# Tuning a nanobody against a Synergistales nucleotidyltransferase domain

The target is a nucleotidyltransferase domain protein from Synergistales, possibly just one domain of the full protein. The site spans several helices, nearby strands and connecting loops. The binder is a 122-residue nanobody.

Target sequence: MLTREIVETAHPLKIVLFGKADKGRWANDVDLLVVVPEEVPLRQTAFMLRERMRRTAVPFKLIITTPNDLEEPKRPLGLIYRHIIESGRVIYAA

Starting nanobody: QVQLQESGGGLVQAGGSLRLSCAASGNNYIIYDMGWYRQAPGKEREFVAGITREGVTAYADSVKGRFTISRDNAKNTVYLQMNSLKPEDTAVYYCAVEAASYGNPNKKTDYWGQGTQVTVSS

Folding the sequences together gives this model.
């Protein structure tokens, strides 16, 4: 349902659900890392996705990234995103 | 340029706790992600913990459950609460921030602190 809307809006390569499994059984946040192709305009796509997700009235965090950002060895803090993917649950893959 | 001021290191017994702080300052800069690395003698610098601007955290497996990263965006300060410290946590801890100037917000650059020593005795 939400996954379908993200797919139709951003055409992602992957969606990773994170944080929810670590917050216990009563957590109702939706925390998503969305991997999009390199050619996707990240800022515009992030804005559209955040606006659609706000309308659900569910608390959320949304991270949008690309494969190059995930594999970029010269950005030490990019390792945050790789750790998120490794500890999260993939809910969509193209 | 972004200036980083680290504090909170020191000597502590195994099982003890320390809290590191790192304040980032700089006119006309946007501070994005922040985090901590550490380097023990003779080893490569390794990732410890990071926190995105949105507040999303990540931890190295060796510290998960024992260390907690947090940030205060109003002060551009990142914190590392280190509990249940072990001798293998002994290292120089480096604050790292990703920042860009308002004049060139797409050119993000990593900035590093000078490091603070953490020593955990058996």
């Amino acid at each position: 349902m939400l996954t379908r809307e993200i797919v139709e809006t951003a055409h992602p390569l992957k969606i990773v659900l994170f944080g929810k499994a670590d917050k216990g059984r009563w957590a109702n946040d939706v925390d998503l890392l969305v991997v999009v192709p390199e050619e996707v305009p990240l800022r515009q796509t992030a804005f559209m996705l955040r606006e659609r997700m706000r309308r659900t009235a569910v608390p959320f965090k949304l991270i949008i990234t690309t494969p190059n950002d995930l594999e970029e060895p010269k950005r030490p803090l990019g390792l945050i995103y790789r750790h998120i993917i490794e500890s999260g649950r993939v809910i969509y893959a193209a | 340029q972004v200036q980083l001021q680290e504090s909170g290191g020191g000597l502590v017994q195994a099982g003890g706790s320390l809290r590191l702080s790192c304040a980032a300052s700089g006119n006309n800069y946007i501070i994005y992600d922040m985090g901590w690395y550490r380097q023990a003698p003779g080893k490569e610098r390794e990732f410890v913990a990071g926190i995105t601007r949105e507040g999303v955290t990540a931890y190295a497996d060796s510290v998960k459950g024992r260390f907690t990263i947090s940030r205060d965006n109003a002060k551009n300060t990142v914190y590392l609460q280190m509990n249940s410290l072990k001798p293998e946590d002994t290292a120089v801890y480096y604050c790292a921030v990703e920042a860009a100037s308002y004049g060139n917000p797409n050119k993000k650059t990593d900035y590093w602190g000078q490091g603070t020593q953490v020593t955990v005795s058996s």

All structures and binding outcomes here come from computation, not measurement. Residues are numbered sequentially along each chain, without an antibody numbering scheme, and every mutation is in the nanobody. The starting design, which the prediction cannot place reliably on the target, serves as the first lead.

## I30E

Would you expect I30E to destabilise the complex? No, predicted stability stays about the same. This CDR1 mutation trades a hydrophobic side chain for an acid, but neither version docks convincingly, so there are no contacts to compare. It is not kept.

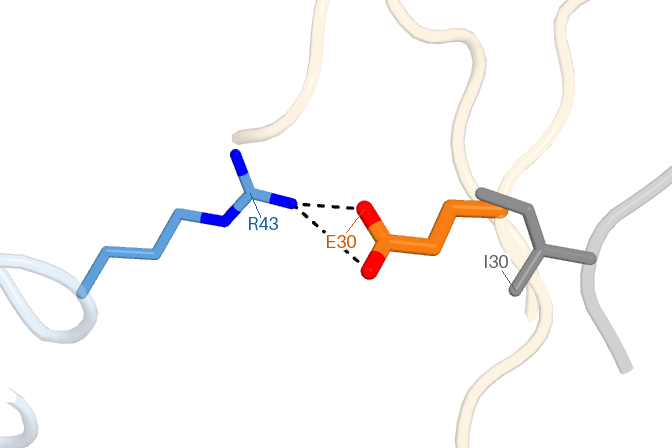
I30E beside target R43, with the old side chain in gray, the new one in orange and target residues in blue. Dashes in these pictures mark polar contacts in a single prediction; the discussion ignores those that don't recur across predictions.

## G50T

Is G50T worth synthesizing for tighter binding? No, it is predicted to bind worse, and is dropped. Threonine adds a branched side chain to CDR2, but with both poses uncertain, the cause is unclear.

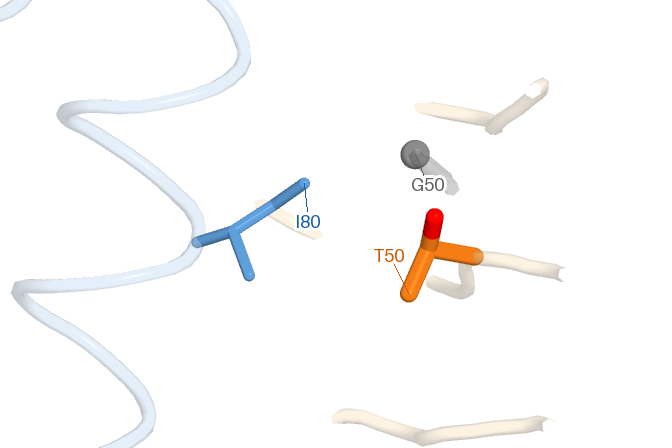
G50T with target I80.

## I51V

Should we expect I51V to boost binding? No, the prediction hardly moves. Shortening this CDR2 side chain leaves the binding mode unresolved, and the starting design remains the current lead.

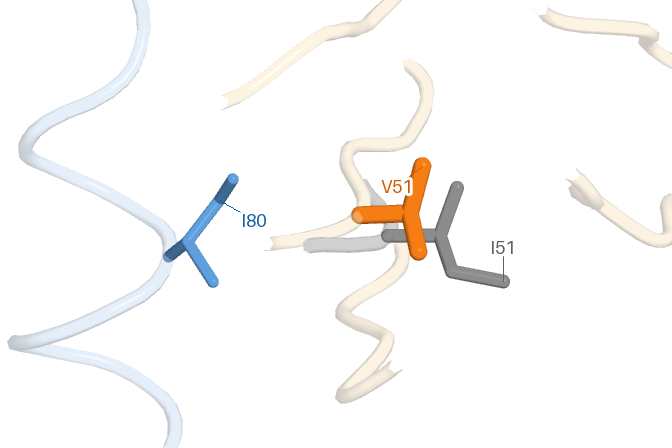
I51V with target I80.

## G55S + Y102P

Is G55S + Y102P a favourable change? Yes, predicted binding improves, and this becomes the current lead.

A credible pose now emerges. In CDR2, S55 just grazes target K61, while P102 in CDR3 has no consistent contact. Proline restricts the backbone and might help shape its loop, but this trial cannot separate the two mutations.

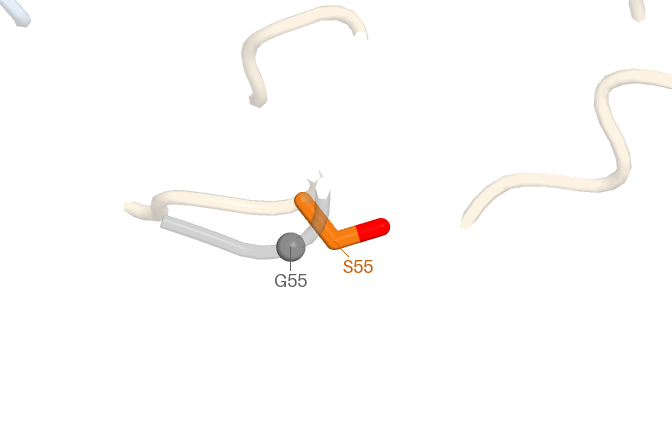
Close-up of G55S, with no target residue near enough to draw.

## G35D

Does G35D tighten or loosen binding? It loosens it sharply in the prediction, and is discarded.

G35 in CDR1 lightly touches target L77. With aspartate there, the nanobody no longer has a reliable pose. A plausible reason is the cost of burying a charge against a leucine.

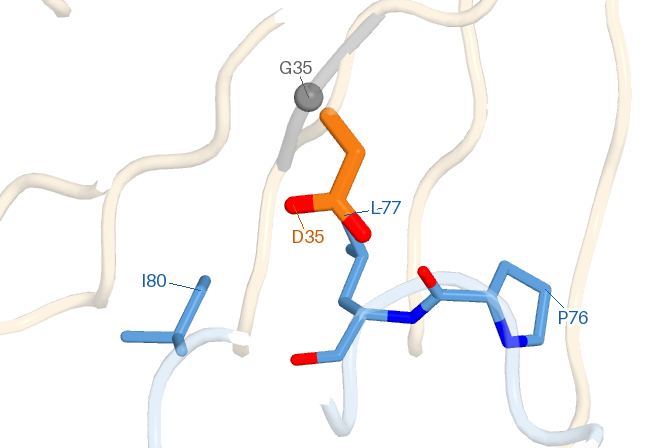
G35D laid onto the earlier design's pose, with target P76, L77 and I80.

## A58L

Is A58L tolerated without loss of affinity? Yes, and predicted affinity even improves, so it joins the current lead.

Alanine at this CDR2 position reaches only target I80, whereas leucine also meets L79 and H83. Covering more of this largely hydrophobic helix surface probably outweighs two drawbacks: binder V56 loses target I84, and binder K108 comes near the similarly charged target R75.

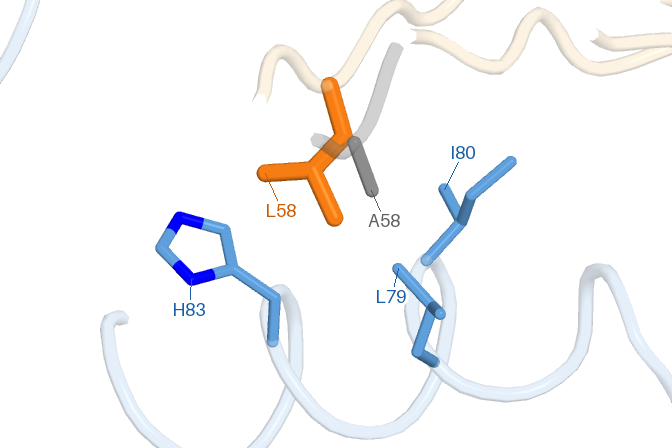
A58L with target L79, I80 and H83.

## D33V

Would you expect D33V to destabilise the complex? No, the complex is predicted to be more stable, and V33 is carried forward.

D33 in CDR1 forms a salt bridge with target R75 and a hydrogen bond to Y81, while lying against L77 and Y81. Valine gives up the polar bonds, keeps the packing and adds I80. Binder V56 also regains target I84, and binder K108 no longer crowds target R75. The lesson seems to be that a salt bridge need not repay the cost of placing a charge in greasy surroundings.

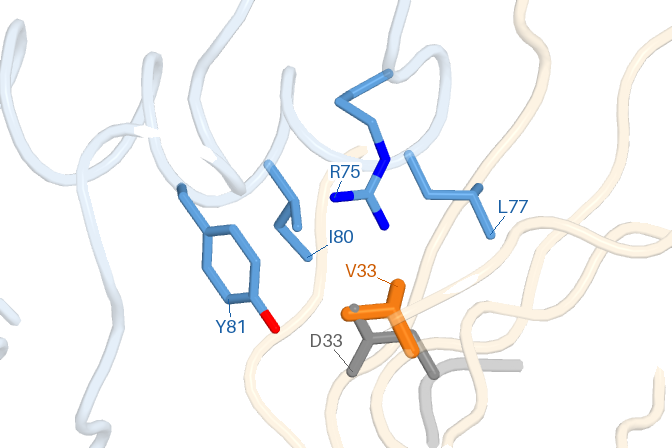
D33V with target R75, L77, I80 and Y81.

## T52S + L58M

Is T52S + L58M worth making for tighter binding? No, it is expected to bind worse, and the current lead stands.

In CDR2, T52 rests against target I80, but the smaller serine only brushes I63 and I80. Methionine at 58 meets the same residues as leucine. Binder Y37 and D110 also lose their packing against target P76. The missing threonine methyl may matter, though either mutation could be responsible.

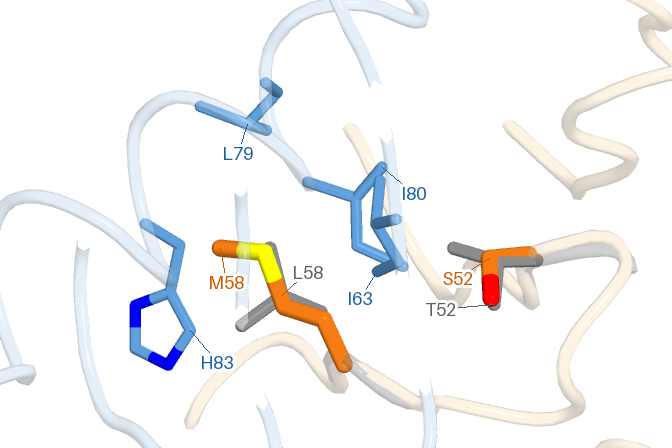
T52S + L58M with target I63, L79, I80 and H83.

## V33F

Should we expect V33F to boost binding? No, a steep decline is predicted, so valine stays.

Phenylalanine keeps target L77 and I80 but exchanges Y81 for P76, and binder E54 comes away from target K61 and L62. The ring is probably too bulky for the space valine fills, shifting the rest of the interface.

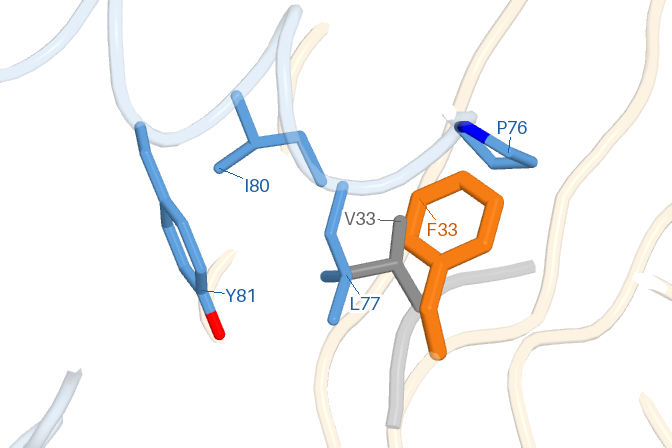
V33F with target P76, L77, I80 and Y81.

## V33F + G35N

Is V33F + G35N a favourable change? No, it is strongly unfavourable in the prediction, and neither mutation is kept.

F33 again trades target Y81 for P76, and N35 lacks even glycine's light touch on L77. Binder Y37 loses its hydrogen bond to the backbone of target P76. Since V33F alone does badly, we learn only that asparagine fails to rescue it.

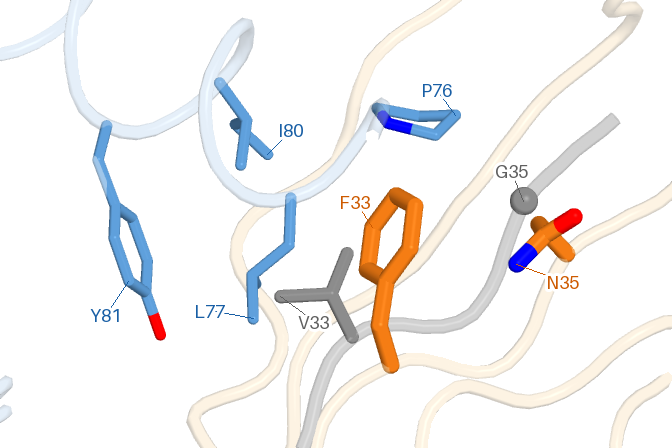
V33F + G35N with target P76, L77, I80 and Y81.

## V56G

With V56G, is binding tightened or loosened? Greatly loosened, by the look of the prediction, so the current lead keeps valine.

V56 in CDR2 nestles against target F18, I63 and I84, while glycine holds on to none of them. Removing the side chain likely leaves this hydrophobic patch uncovered and may make the loop floppier.

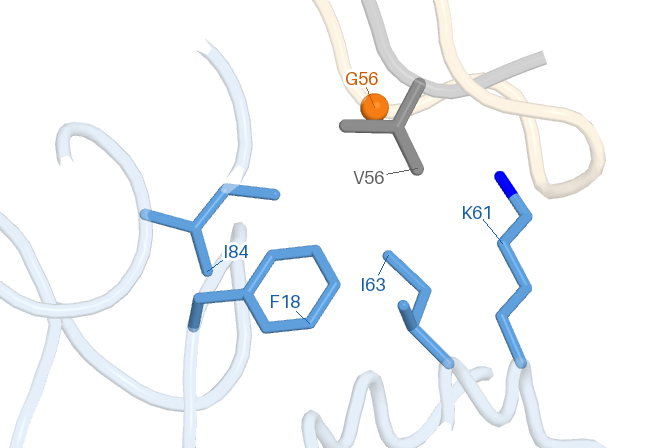
V56G with target F18, K61, I63 and I84.

## S55G

Is S55G tolerated without loss of affinity? Yes, predicted affinity is essentially unchanged, and the current lead retains serine.

Both residues only skim target K61. This reversion suggests that Y102P supplied the earlier paired gain, although the surrounding design has changed since then.

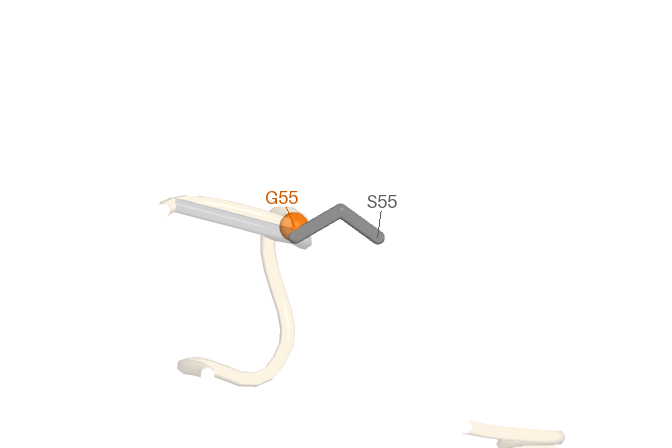
Close-up of S55G, with no target residue within drawing range.

## I30E in the current lead

Would you expect I30E to destabilise the complex now? No, it is predicted to stabilise it, and the mutation is adopted.

Isoleucine and glutamate both sit at the edge of contact with target R43, so the contacts do not explain the gain. Longer-range attraction to the arginine is possible, and might count only once the nanobody has a settled pose. That would fit the same mutation being neutral in the starting design.

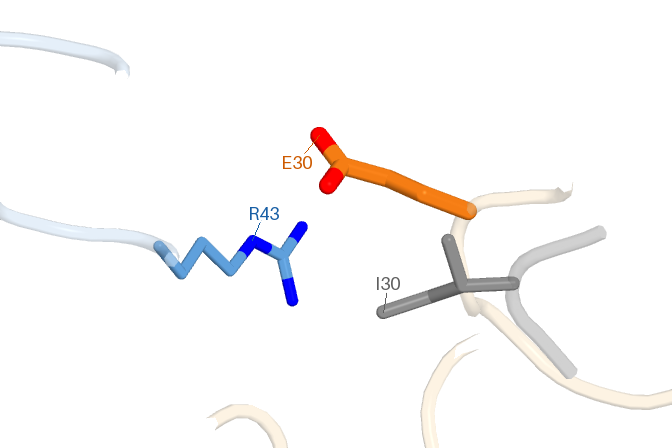
I30E with target R43.

## T52V

Is T52V worth synthesizing for tighter binding? No, it is predicted to bind far worse, and is set aside.

Valine swaps threonine's hydroxyl for a methyl and reaches target F18 and I84 as well as I80. Meanwhile, binder E54 loses target K61 and I63. The hydroxyl may help hold CDR2 in shape, so extra hydrophobic contact here is no guarantee of a better fit.

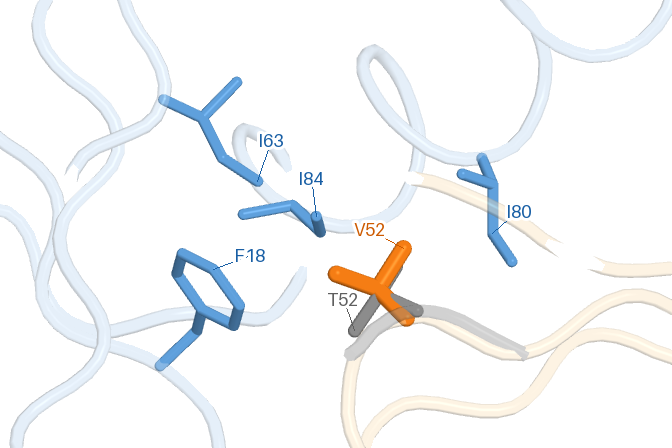
T52V with target F18, I63, I80 and I84, the old binder laid onto the new pose.

## E98I

Should we expect E98I to boost binding? No, the prediction shows a large drop, and glutamate stays.

E98 in CDR3 forms a salt bridge with target R75 and a hydrogen bond to Y81, despite lying near the acidic D69. Isoleucine packs against R75 and L77 but can make neither bond. Unlike position 33, this spot appears to need its polar chemistry.

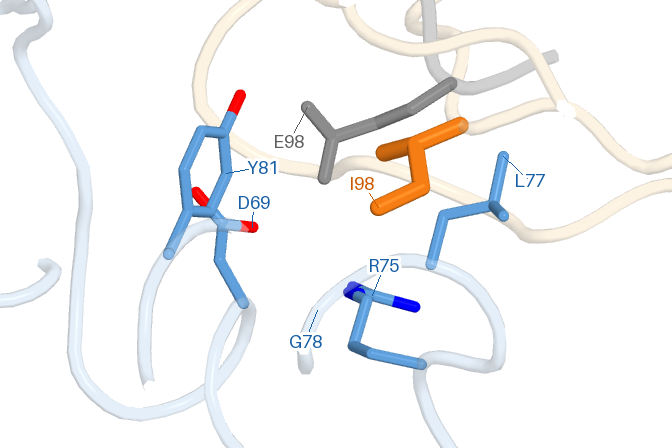
E98I with target D69, R75, L77, G78 and Y81.

## D110F

Is D110F a favourable change? No, predicted binding weakens, so it is not kept.

D110 in CDR3 pairs with target R75 and rests against P76. Phenylalanine touches both but forfeits the salt bridge, and binder V33 slips off target I80 and Y81. Lost charge pairing and added bulk may both contribute.

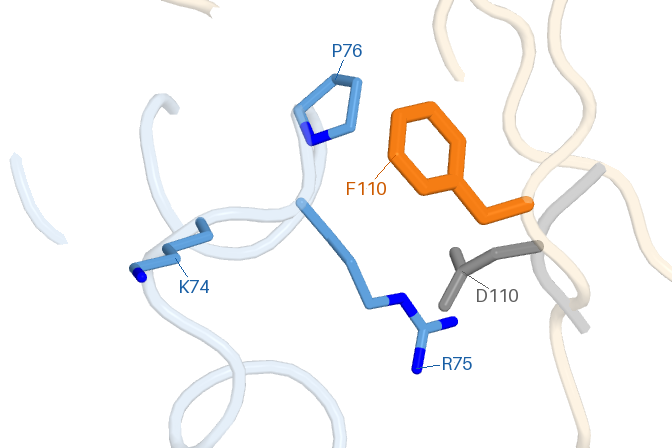
D110F with target K74, R75 and P76.

## G35V

Does G35V tighten or loosen binding? Seemingly neither, as the prediction is about level, and the current lead keeps glycine.

Valine packs more fully against target L77, but binder V33 loses that contact, and binder Y37 and W112 stop packing against target P76. The gains and losses may cancel. Tolerance of valine also suggests that aspartate's problem here is charge more than size.

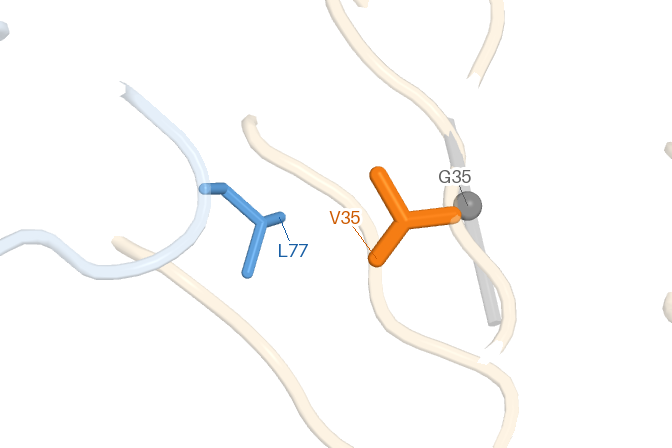
G35V with target L77.

## What this target wants

The best design carries I30E + D33V + G55S + Y102P + A58L. It is predicted to bind far better than the start, with a confidently modelled interface.

Final nanobody: QVQLQESGGGLVQAGGSLRLSCAASGNNYEIYVMGWYRQAPGKEREFVAGITRESVTLYADSVKGRFTISRDNAKNTVYLQMNSLKPEDTAVYYCAVEAASPGNPNKKTDYWGQGTQVTVSS

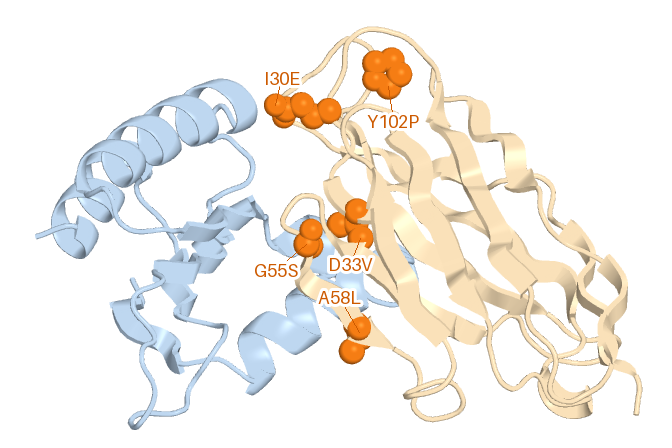
The final complex, with the target in pale blue, the binder in pale orange and side chains that differ from the start as orange spheres.

The predictions favour well-fitted aliphatic side chains over the target's hydrophobic surface: valine at binder position 33 against L77, I80 and Y81, valine at 56 against F18 and I84, and leucine at 58 against L79, I80 and H83. Position 52 does best with threonine, while 35 accepts glycine or valine.

Around that core, they favour acids at binder positions 98 and 110, both paired with target R75, along with glutamate at 30 and probably proline at 102. The model also links binder E54 to target R50, binder K108 to target D69 and Y81, and binder Y37 to the backbone of target P76, though no trial mutates these positions.

The predictions argue against aspartate at binder positions 33 and 35, phenylalanine at 33, valine at 52, glycine at 56, and hydrophobic replacements for the acids that hold target R75.